Nanobody replacements against an ACT domain-containing protein from Baileyella intestinalis

Target sequence: MRAIISVIGKDEIGILAKVSGLCAEKKANIVAVTQSVVEGYFSMTMIIQVEDMTCTIGELQNLLDERLPETKNRVMHEDIFYEMHRI

Starting nanobody: EVQLVESGGGVVQPGGSLRLSCVASRITSSDYDRAWYRQTPGNQRDWLATILPGDETYYADSVKGRFTVSRDNAKNTVYLQMNSLRPEDTALYYCRDYDNEYWGQGTLVTVSS

Predicted structure:
């Protein structure tokens, strides 16, 4: 079972470190990371394994919002991601 | 633990409408992702619609334009408005909570003349 983390906002130092550090705290294994910076805006997509995670997806979402209040953060089940992109 | 209870199913003629409800017994944080699925005997559950935080909505092509998902967070309730119902919409309808892998018990919708 996997989840997708999306972080979008103004680029600032330490976003990846804060997100990956929280994942480590909650035992969410990071499978893949894609990130880019375009004209000072940061965009990151991260795939995590949540089978052994010590919190719920919603709790992780809330923690991200607390630690990264200046970015738009979302944590979603991978099924939601595939549902949105099905043709 | 969270319990999901679907309701609003019933028997309706083709072209009719129904509104399904999904009530969560307990929510300990703000908005959660919710989805509607349906299942016919011998088949996998089919995804129909999802509502995300901020009320972003997504629909399967088979129901787009006919079904509308919405929510009332004060009541911990998600709705599925089903219009222009067809016989192929006959199924057991489920509500899903992605956060804890919970499913409701389902509510039966029968569309027949």
């Amino acid at each position: 079972m996997r989840a997708i983390i999306s972080v979008i906002g103004k680029d600032e130092i330490g976003i990846l470190a804060k997100v990956s550090g929280l994942c480590a705290e909650k035992k969410a294994n990071i499978v893949a990371v894609t990130q880019s910076v375009v004209e000072g805006y940061f965009s990151m997509t991260m795939i995590i394994q949540v089978e052994d995670m010590t919190c719920t997806i919603g709790e992780l979402q809330n923690l991200l919002d607390e630690r990264l209040p200046e970015t738009k953060n979302r944590v979603m089940h991978e099924d939601i991601f595939y549902e949105m992109h099905r043709i | 633990e969270v319990q999901l209870v679907e309701s609003g199913g019933g028997v309706v003629q083709p072209g009719g409408s129904l509104r399904l409800s999904c009530v969560a017994s307990r929510i300990t944080s703000s908005d959660y992702d919710r989805a509607w699925y349906r299942q016919t005997p011998g088949n996998q559950r089919d995804w129909l619609a999802t509502i995300l935080p901020g009320d972003e909505t997504y629909y399967a092509d088979s129901v787009k334009g006919r079904f509308t998902v919405s929510r009332d967070n004060a009541k911990n309730t998600v709705y599925l408005q089903m219009n222009s119902l067809r016989p192929e919409d006959t199924a057991l309808y489920y509500c899903r909570d992605y956060d804890n892998e919970y499913w409701g018990q389902g509510t039966l919708v029968t569309v027949s003349s």

The site on the target spans a helix carrying I57, G58, Q61 and N62, the strand from R74 to H77, and a helix carrying D79, I80, E83 and M84, with M1, V50, T56 and R86 in nearby loops. Numbering is sequential along each chain, with no antibody scheme. All structures and binding effects here are computed predictions, not measurements. The baseline is the best design so far, initially the starting nanobody, which has no reliable pose.

In the N100->S/E101->W variant, predicted recognition of the target is poorer. Neither version of CDR3 gives a dependable complex, so contacts cannot explain the difference.

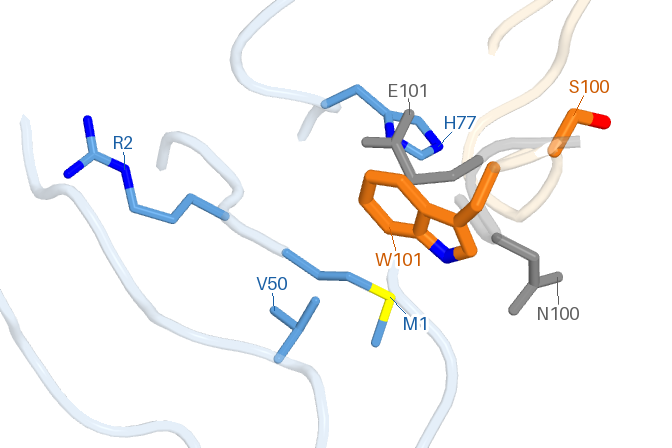
N100->S/E101->W near target M1, V50 and H77, with the old binder laid onto the new pose (old side chains gray, new orange, target blue). Only one of the repeated predictions is pictured each time, with dashes for its possible hydrogen bonds; only those that persist from model to model count as bonds in the text.

Looking at P53->Q, the computed verdict is strongly favorable, and it becomes the baseline. A pose emerges, with this CDR2 glutamine hydrogen bonding to target N62 and making a backbone hydrogen bond with target R74. Proline is rigid and has no donor, so added flexibility or polarity could be responsible.

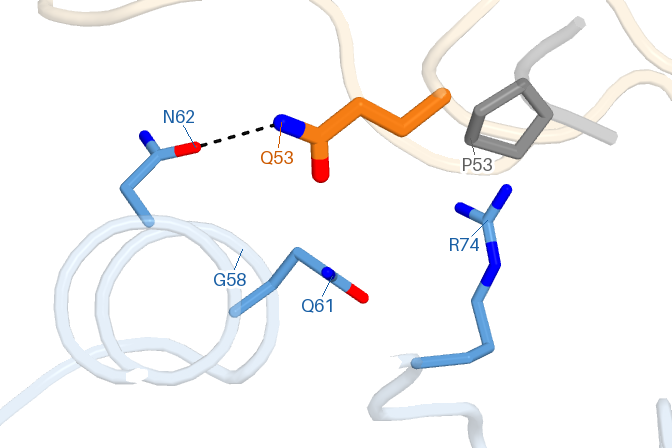
P53->Q with target G58, Q61, N62 and R74.

With L52->F/Q53->P/Y98->F, the modelled interaction suffers badly. The pose dissolves, taking with it L52's packing on target R74 and I80 and Y98's hydrogen bond to target E83. Phenylalanine cannot make that bond, though restoring the proline might alone account for the loss.

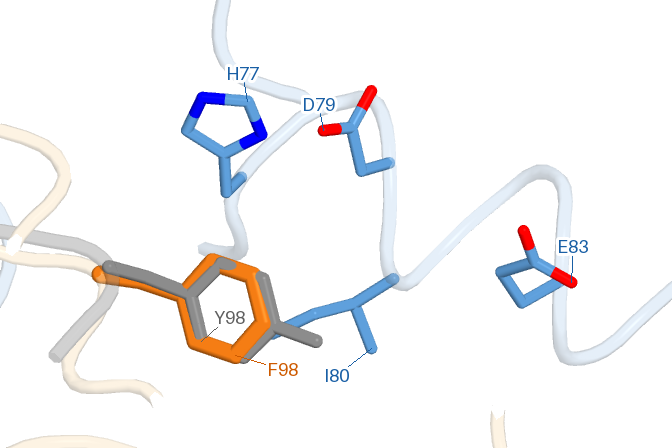
Y98->F with target H77, D79, I80 and E83.

Judged against the baseline, D33->I/D99->T confers greatly diminished predicted binding. D33 in CDR1 lay against target I80, while D99 in CDR3 touched target T56 and hydrogen bonded to the backbone of I57. No reliable pose remains, and either replacement could be the cause.

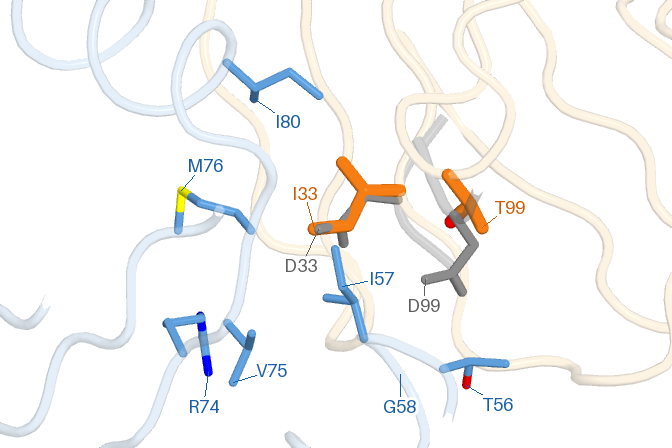
D33->I/D99->T with target T56, I57, G58 and I80.

The S29->V/Y32->L/D33->I variant is probably a far weaker binder, again without a settled pose. In CDR1, S29 had no steady contact and Y32 rested on target G58. Suspicion falls on the repeated isoleucine at 33, although it is not isolated.

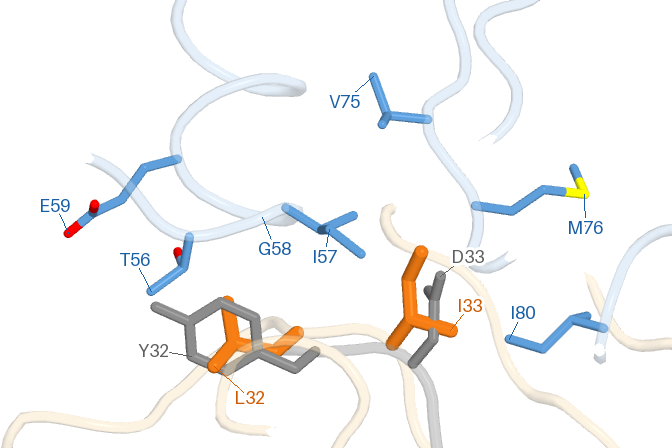
Y32->L and D33->I with target G58, V75 and I80.

In the Y58->F/E101->M variant, predicted recognition is better, and both replacements carry forward. F58 in CDR2 extends its packing from target M84 to I80 and E83. M101 gives up glutamate's hydrogen bond to target H77 but adds V50 to its contacts with M1 and H77, suggesting that this patch suits a flexible nonpolar chain. Binder D33 gains a salt bridge to target R74, while Q53 loses its bonds to target N62 and R74, so those appear dispensable.

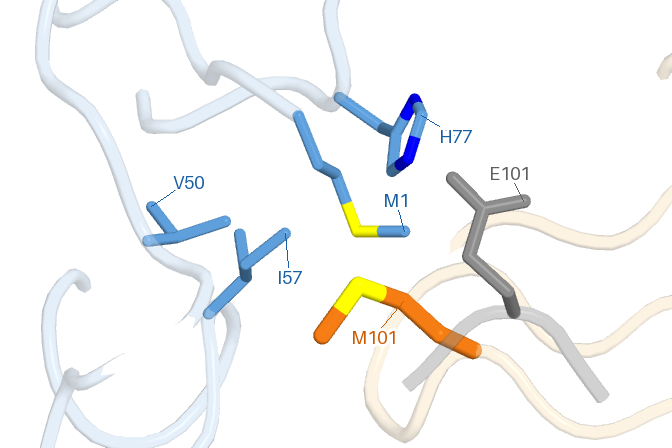
E101->M with target M1, V50, I57 and H77.

For T28->N/D99->L, the computed verdict is strongly unfavorable. Binder position 28 only grazed the target. D99 hydrogen bonded to target T56 and the backbones of I57 and G58, whereas leucine merely leans on T56. Losing this grip on the start of the helix is the likelier cause.

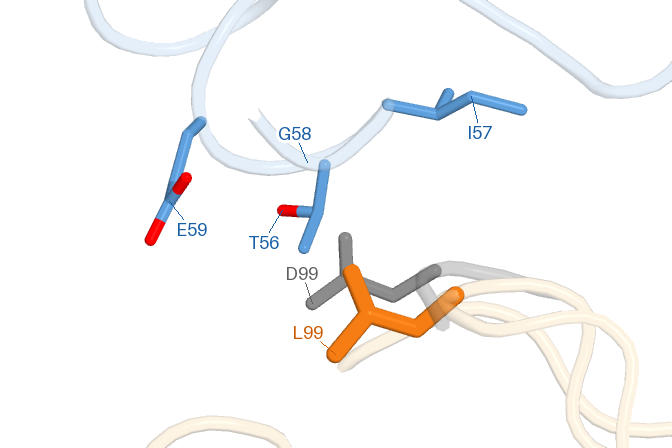
D99->L with target T56, I57, G58 and E59.

The modelled interaction with the L52->Y/F58->L/M101->T variant suffers. Y52 adds target M84 to its I80 contact, but L58 keeps only M84, and short T101 hardly reaches target M1. Binder D99 also loses its backbone bond to target I57. Thinner packing is a plausible cause, with no single replacement isolated.

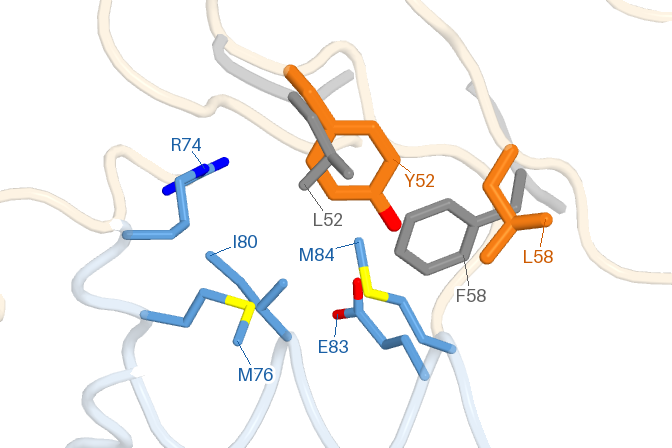
L52->Y and F58->L with target I80, E83 and M84.

Against the baseline, L52->K/R96->K confers much weaker predicted binding. K52 leaves target I80 for R74, V75 and M76, and the pose shifts, breaking binder D33's salt bridge. In CDR3, K96 loses arginine's salt bridge to target D79. The charge is unchanged there, so arginine's reach and forked tip may matter.

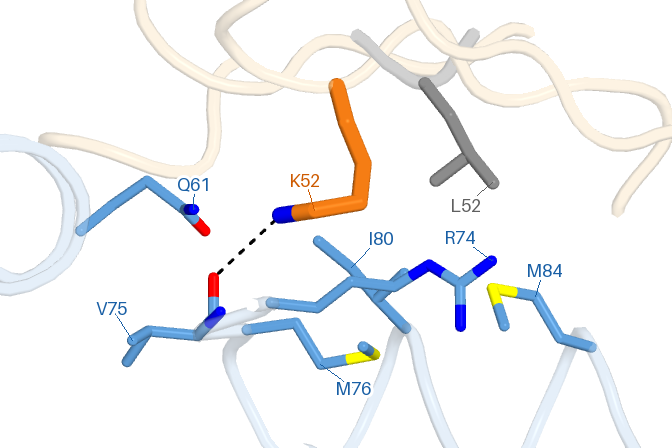
L52->K with target R74, V75, M76 and I80.

The F58->S/R96->K variant is probably a much weaker binder. Lysine again scarcely meets target D79, and small S58 retains only target M84. Binder W47 and T50 also lose their hydrogen bonds to target E83, so the hold on this helix loosens in several places.

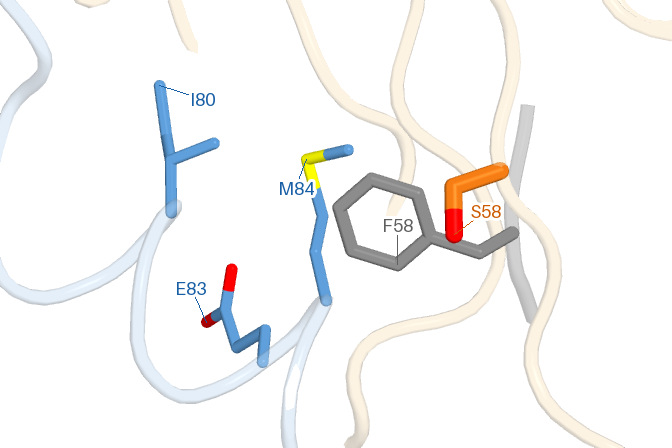
F58->S with target I80, E83 and M84.

In the Y32->T/Y59->N/D99->N variant, predicted recognition improves, making it the new baseline. T32 gives up tyrosine's contacts with target I57, G58 and V75, and binder position 59 has no steady contact either way. N99 drops the bond to target T56 but pairs backbone to backbone with both I57 and G58. That pairing may help, though the contacts do not clearly explain the gain.

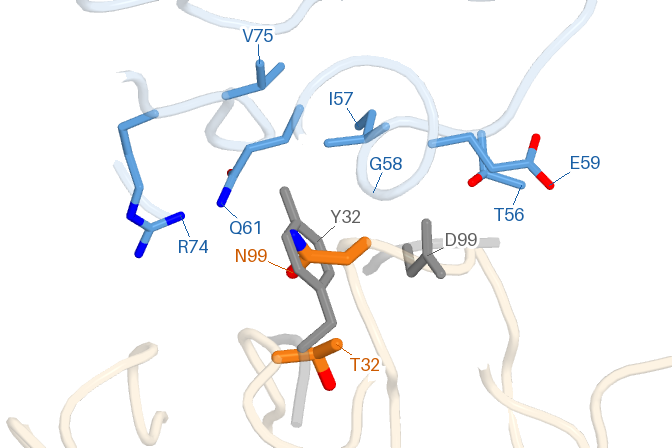
Y32->T and D99->N with target T56, I57, G58 and V75.

Looking at N59->Y/N99->F, the computed verdict is neutral, and the baseline stays. Y59 remains off the interface. F99 keeps both backbone bonds and adds packing on target G58 and Q61, perhaps offset by binder Q53 leaving target R74 and binder M101 leaving target M1.

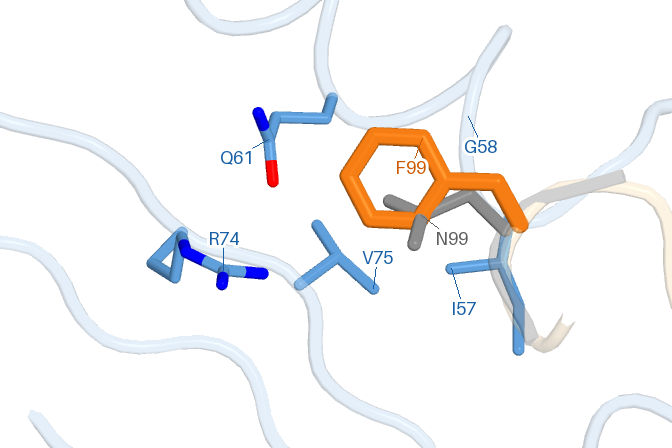
N99->F with target I57, G58 and Q61.

With F58->Y/N59->Y/M101->G, the modelled interaction suffers heavily. Y58 keeps target M84 but loses E83, and Y59 still has no steady partner. Glycine removes the side chain that covered target M1, T56 and I57, and binder D33's salt bridge goes too. The lost packing at 101 looks the most substantial change.

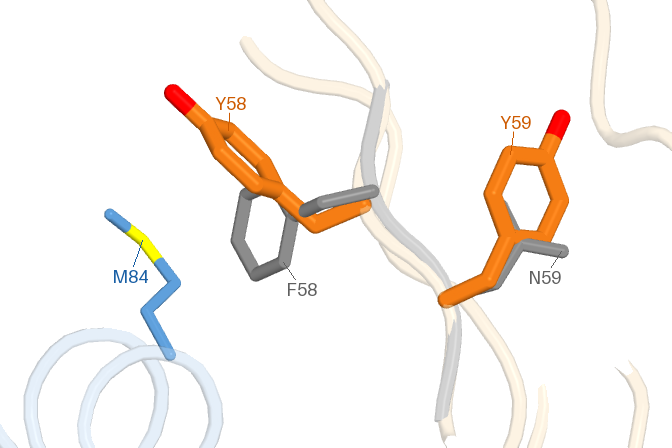
F58->Y and N59->Y near target M84, with the old binder laid onto the new pose.

Judged against the baseline, T28->Y/R96->L/Y98->F sharply diminishes predicted binding, leaving no trustworthy pose. T28 only brushed target N62, but R96 bonded to target H77 and D79, and Y98's hydroxyl to target E83. Leucine and phenylalanine cannot supply these polar links, which probably matters most.

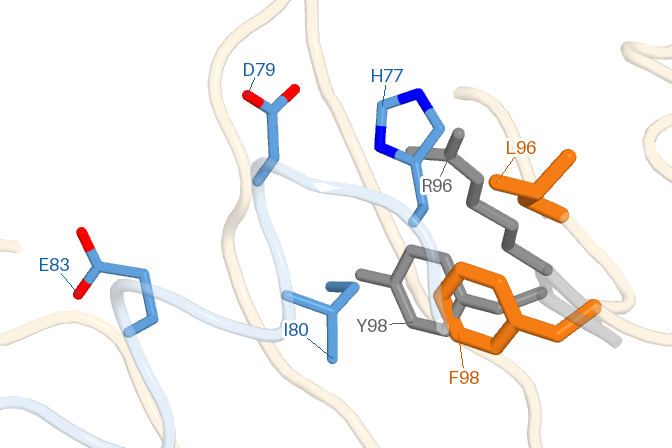
R96->L and Y98->F with target H77, D79, I80 and E83.

With N99->F alone, the nanobody is probably an equally good binder, and N99 stays. The backbone bonds to target I57 and G58 persist, and the ring's packing on G58 and Q61 brings no net gain. Since very different side chains do equally well, backbone placement seems to be what counts.

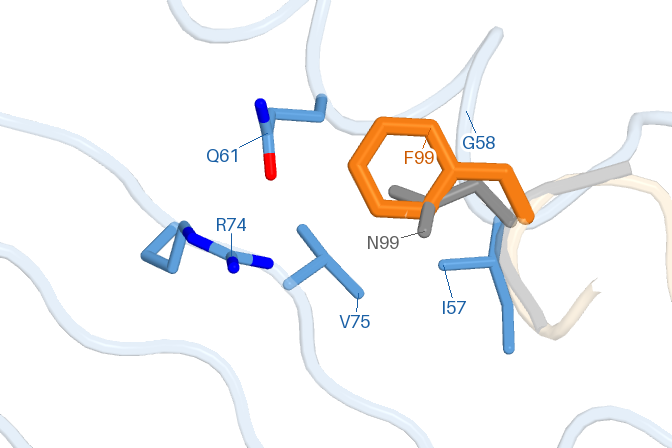
N99->F with target I57, G58, Q61 and R74.

In the M101->G variant, predicted recognition is far poorer. Packing on target M1, T56 and I57 disappears, along with binder Q53's hydrogen bond to target Q61. This isolates methionine's importance and could explain the earlier triple variant containing G101. Glycine may also loosen CDR3.

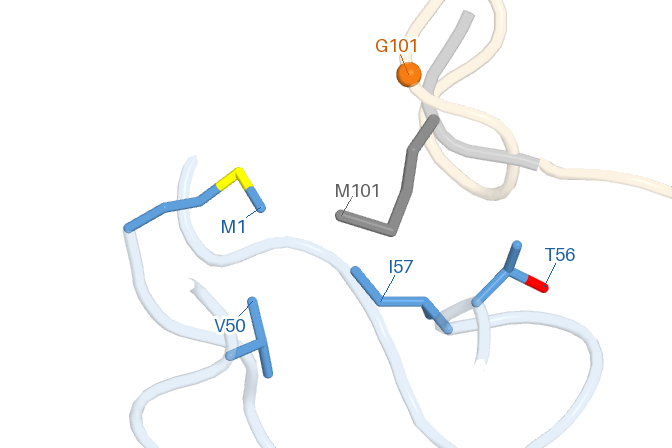
M101->G with target M1, V50, T56 and I57.

For F58->L, the computed verdict is neutral, so F58 stays. Leucine loses target E83 but holds M84, while binder D61 gains a salt bridge to target R86. A ring appears optional here, which points toward the other replacements in the earlier L52->Y/F58->L/M101->T variant.

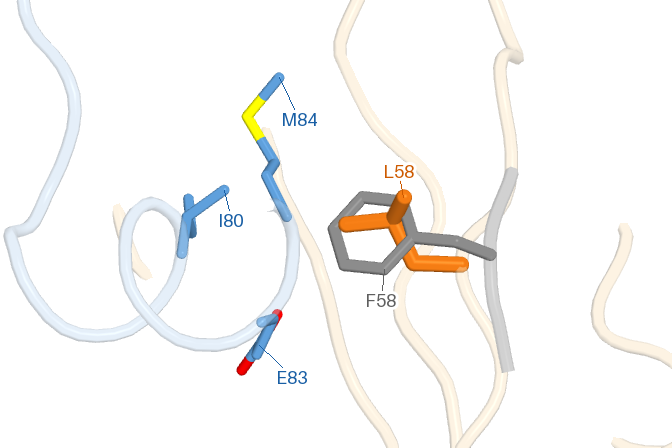
F58->L with target I80, E83 and M84.

The modelled interaction with the D33->V/Y98->R variant suffers severely. Valine cannot pair with target R74 and only skims I80. R98 leaves target I80 and E83 for I57, Q61 and M76. The pose moves, and binder Y37, W47 and T50 all lose their hydrogen bonds to target E83, which the new contacts apparently cannot repay.

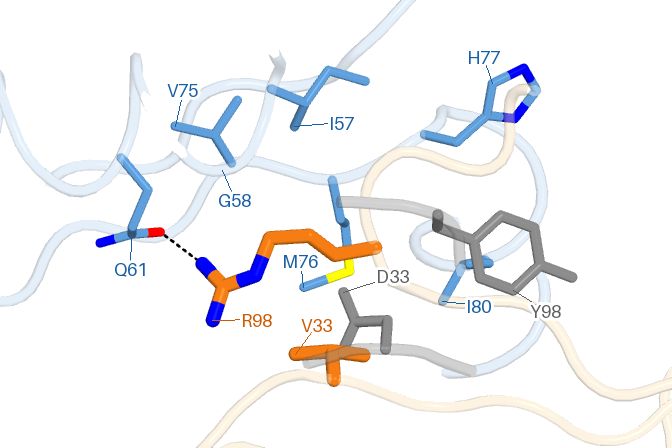
D33->V/Y98->R with target I57, Q61, M76, H77 and I80.

Against the baseline, D33->L/R96->M confers greatly diminished predicted binding, and no credible pose survives. The pair removes the charges behind the salt bridges to target R74 and D79, probably leaving both without partners.

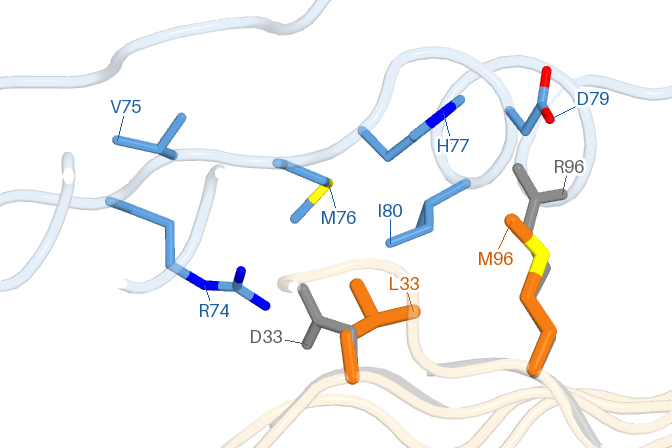
D33->L/R96->M with target R74, H77, D79 and I80, with the variant laid onto the earlier design's pose.

The best design overall is Y32->T/P53->Q/Y58->F/Y59->N/D99->N/E101->M. It is predicted to bind far better than the start, with a moderately confident interface.

Final sequence: EVQLVESGGGVVQPGGSLRLSCVASRITSSDTDRAWYRQTPGNQRDWLATILQGDETFNADSVKGRFTVSRDNAKNTVYLQMNSLRPEDTALYYCRDYNNMYWGQGTLVTVSS

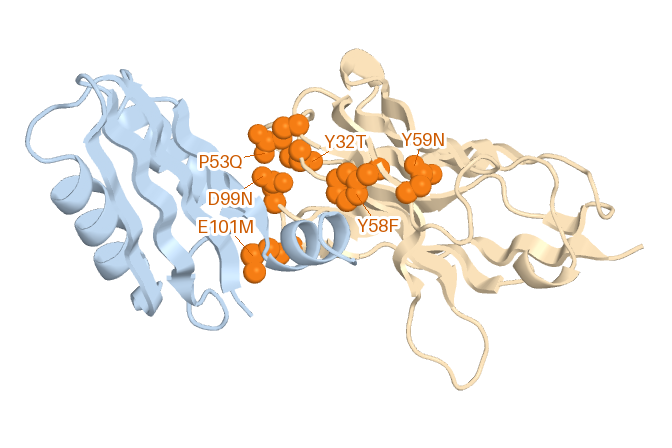
The final complex, with the target pale blue, the binder pale orange and side chains differing from the start as orange spheres.

The predictions favor a binder that satisfies this target's charges and covers its nonpolar patches. Binder D33 pairs with target R74, binder R96 with target D79 and H77, and binder Y37, W47, T50 and Y98 hydrogen bond to target E83. Every variant replacing D33, R96 or Y98 fares much worse, even with lysine at 96, although each also carries other replacements.

For packing, they favor leucine at binder 52 against target I80, phenylalanine or leucine at 58 against target M84, and a long nonpolar chain such as methionine at 101 over target M1, T56 and I57. Position 53 does well with glutamine, and 99 with asparagine or phenylalanine, both of which preserve the backbone bonds to target I57 and G58. The clearest things to avoid are proline at 53 and glycine at 101, followed by replacements that break the salt bridges or the bonds around target E83.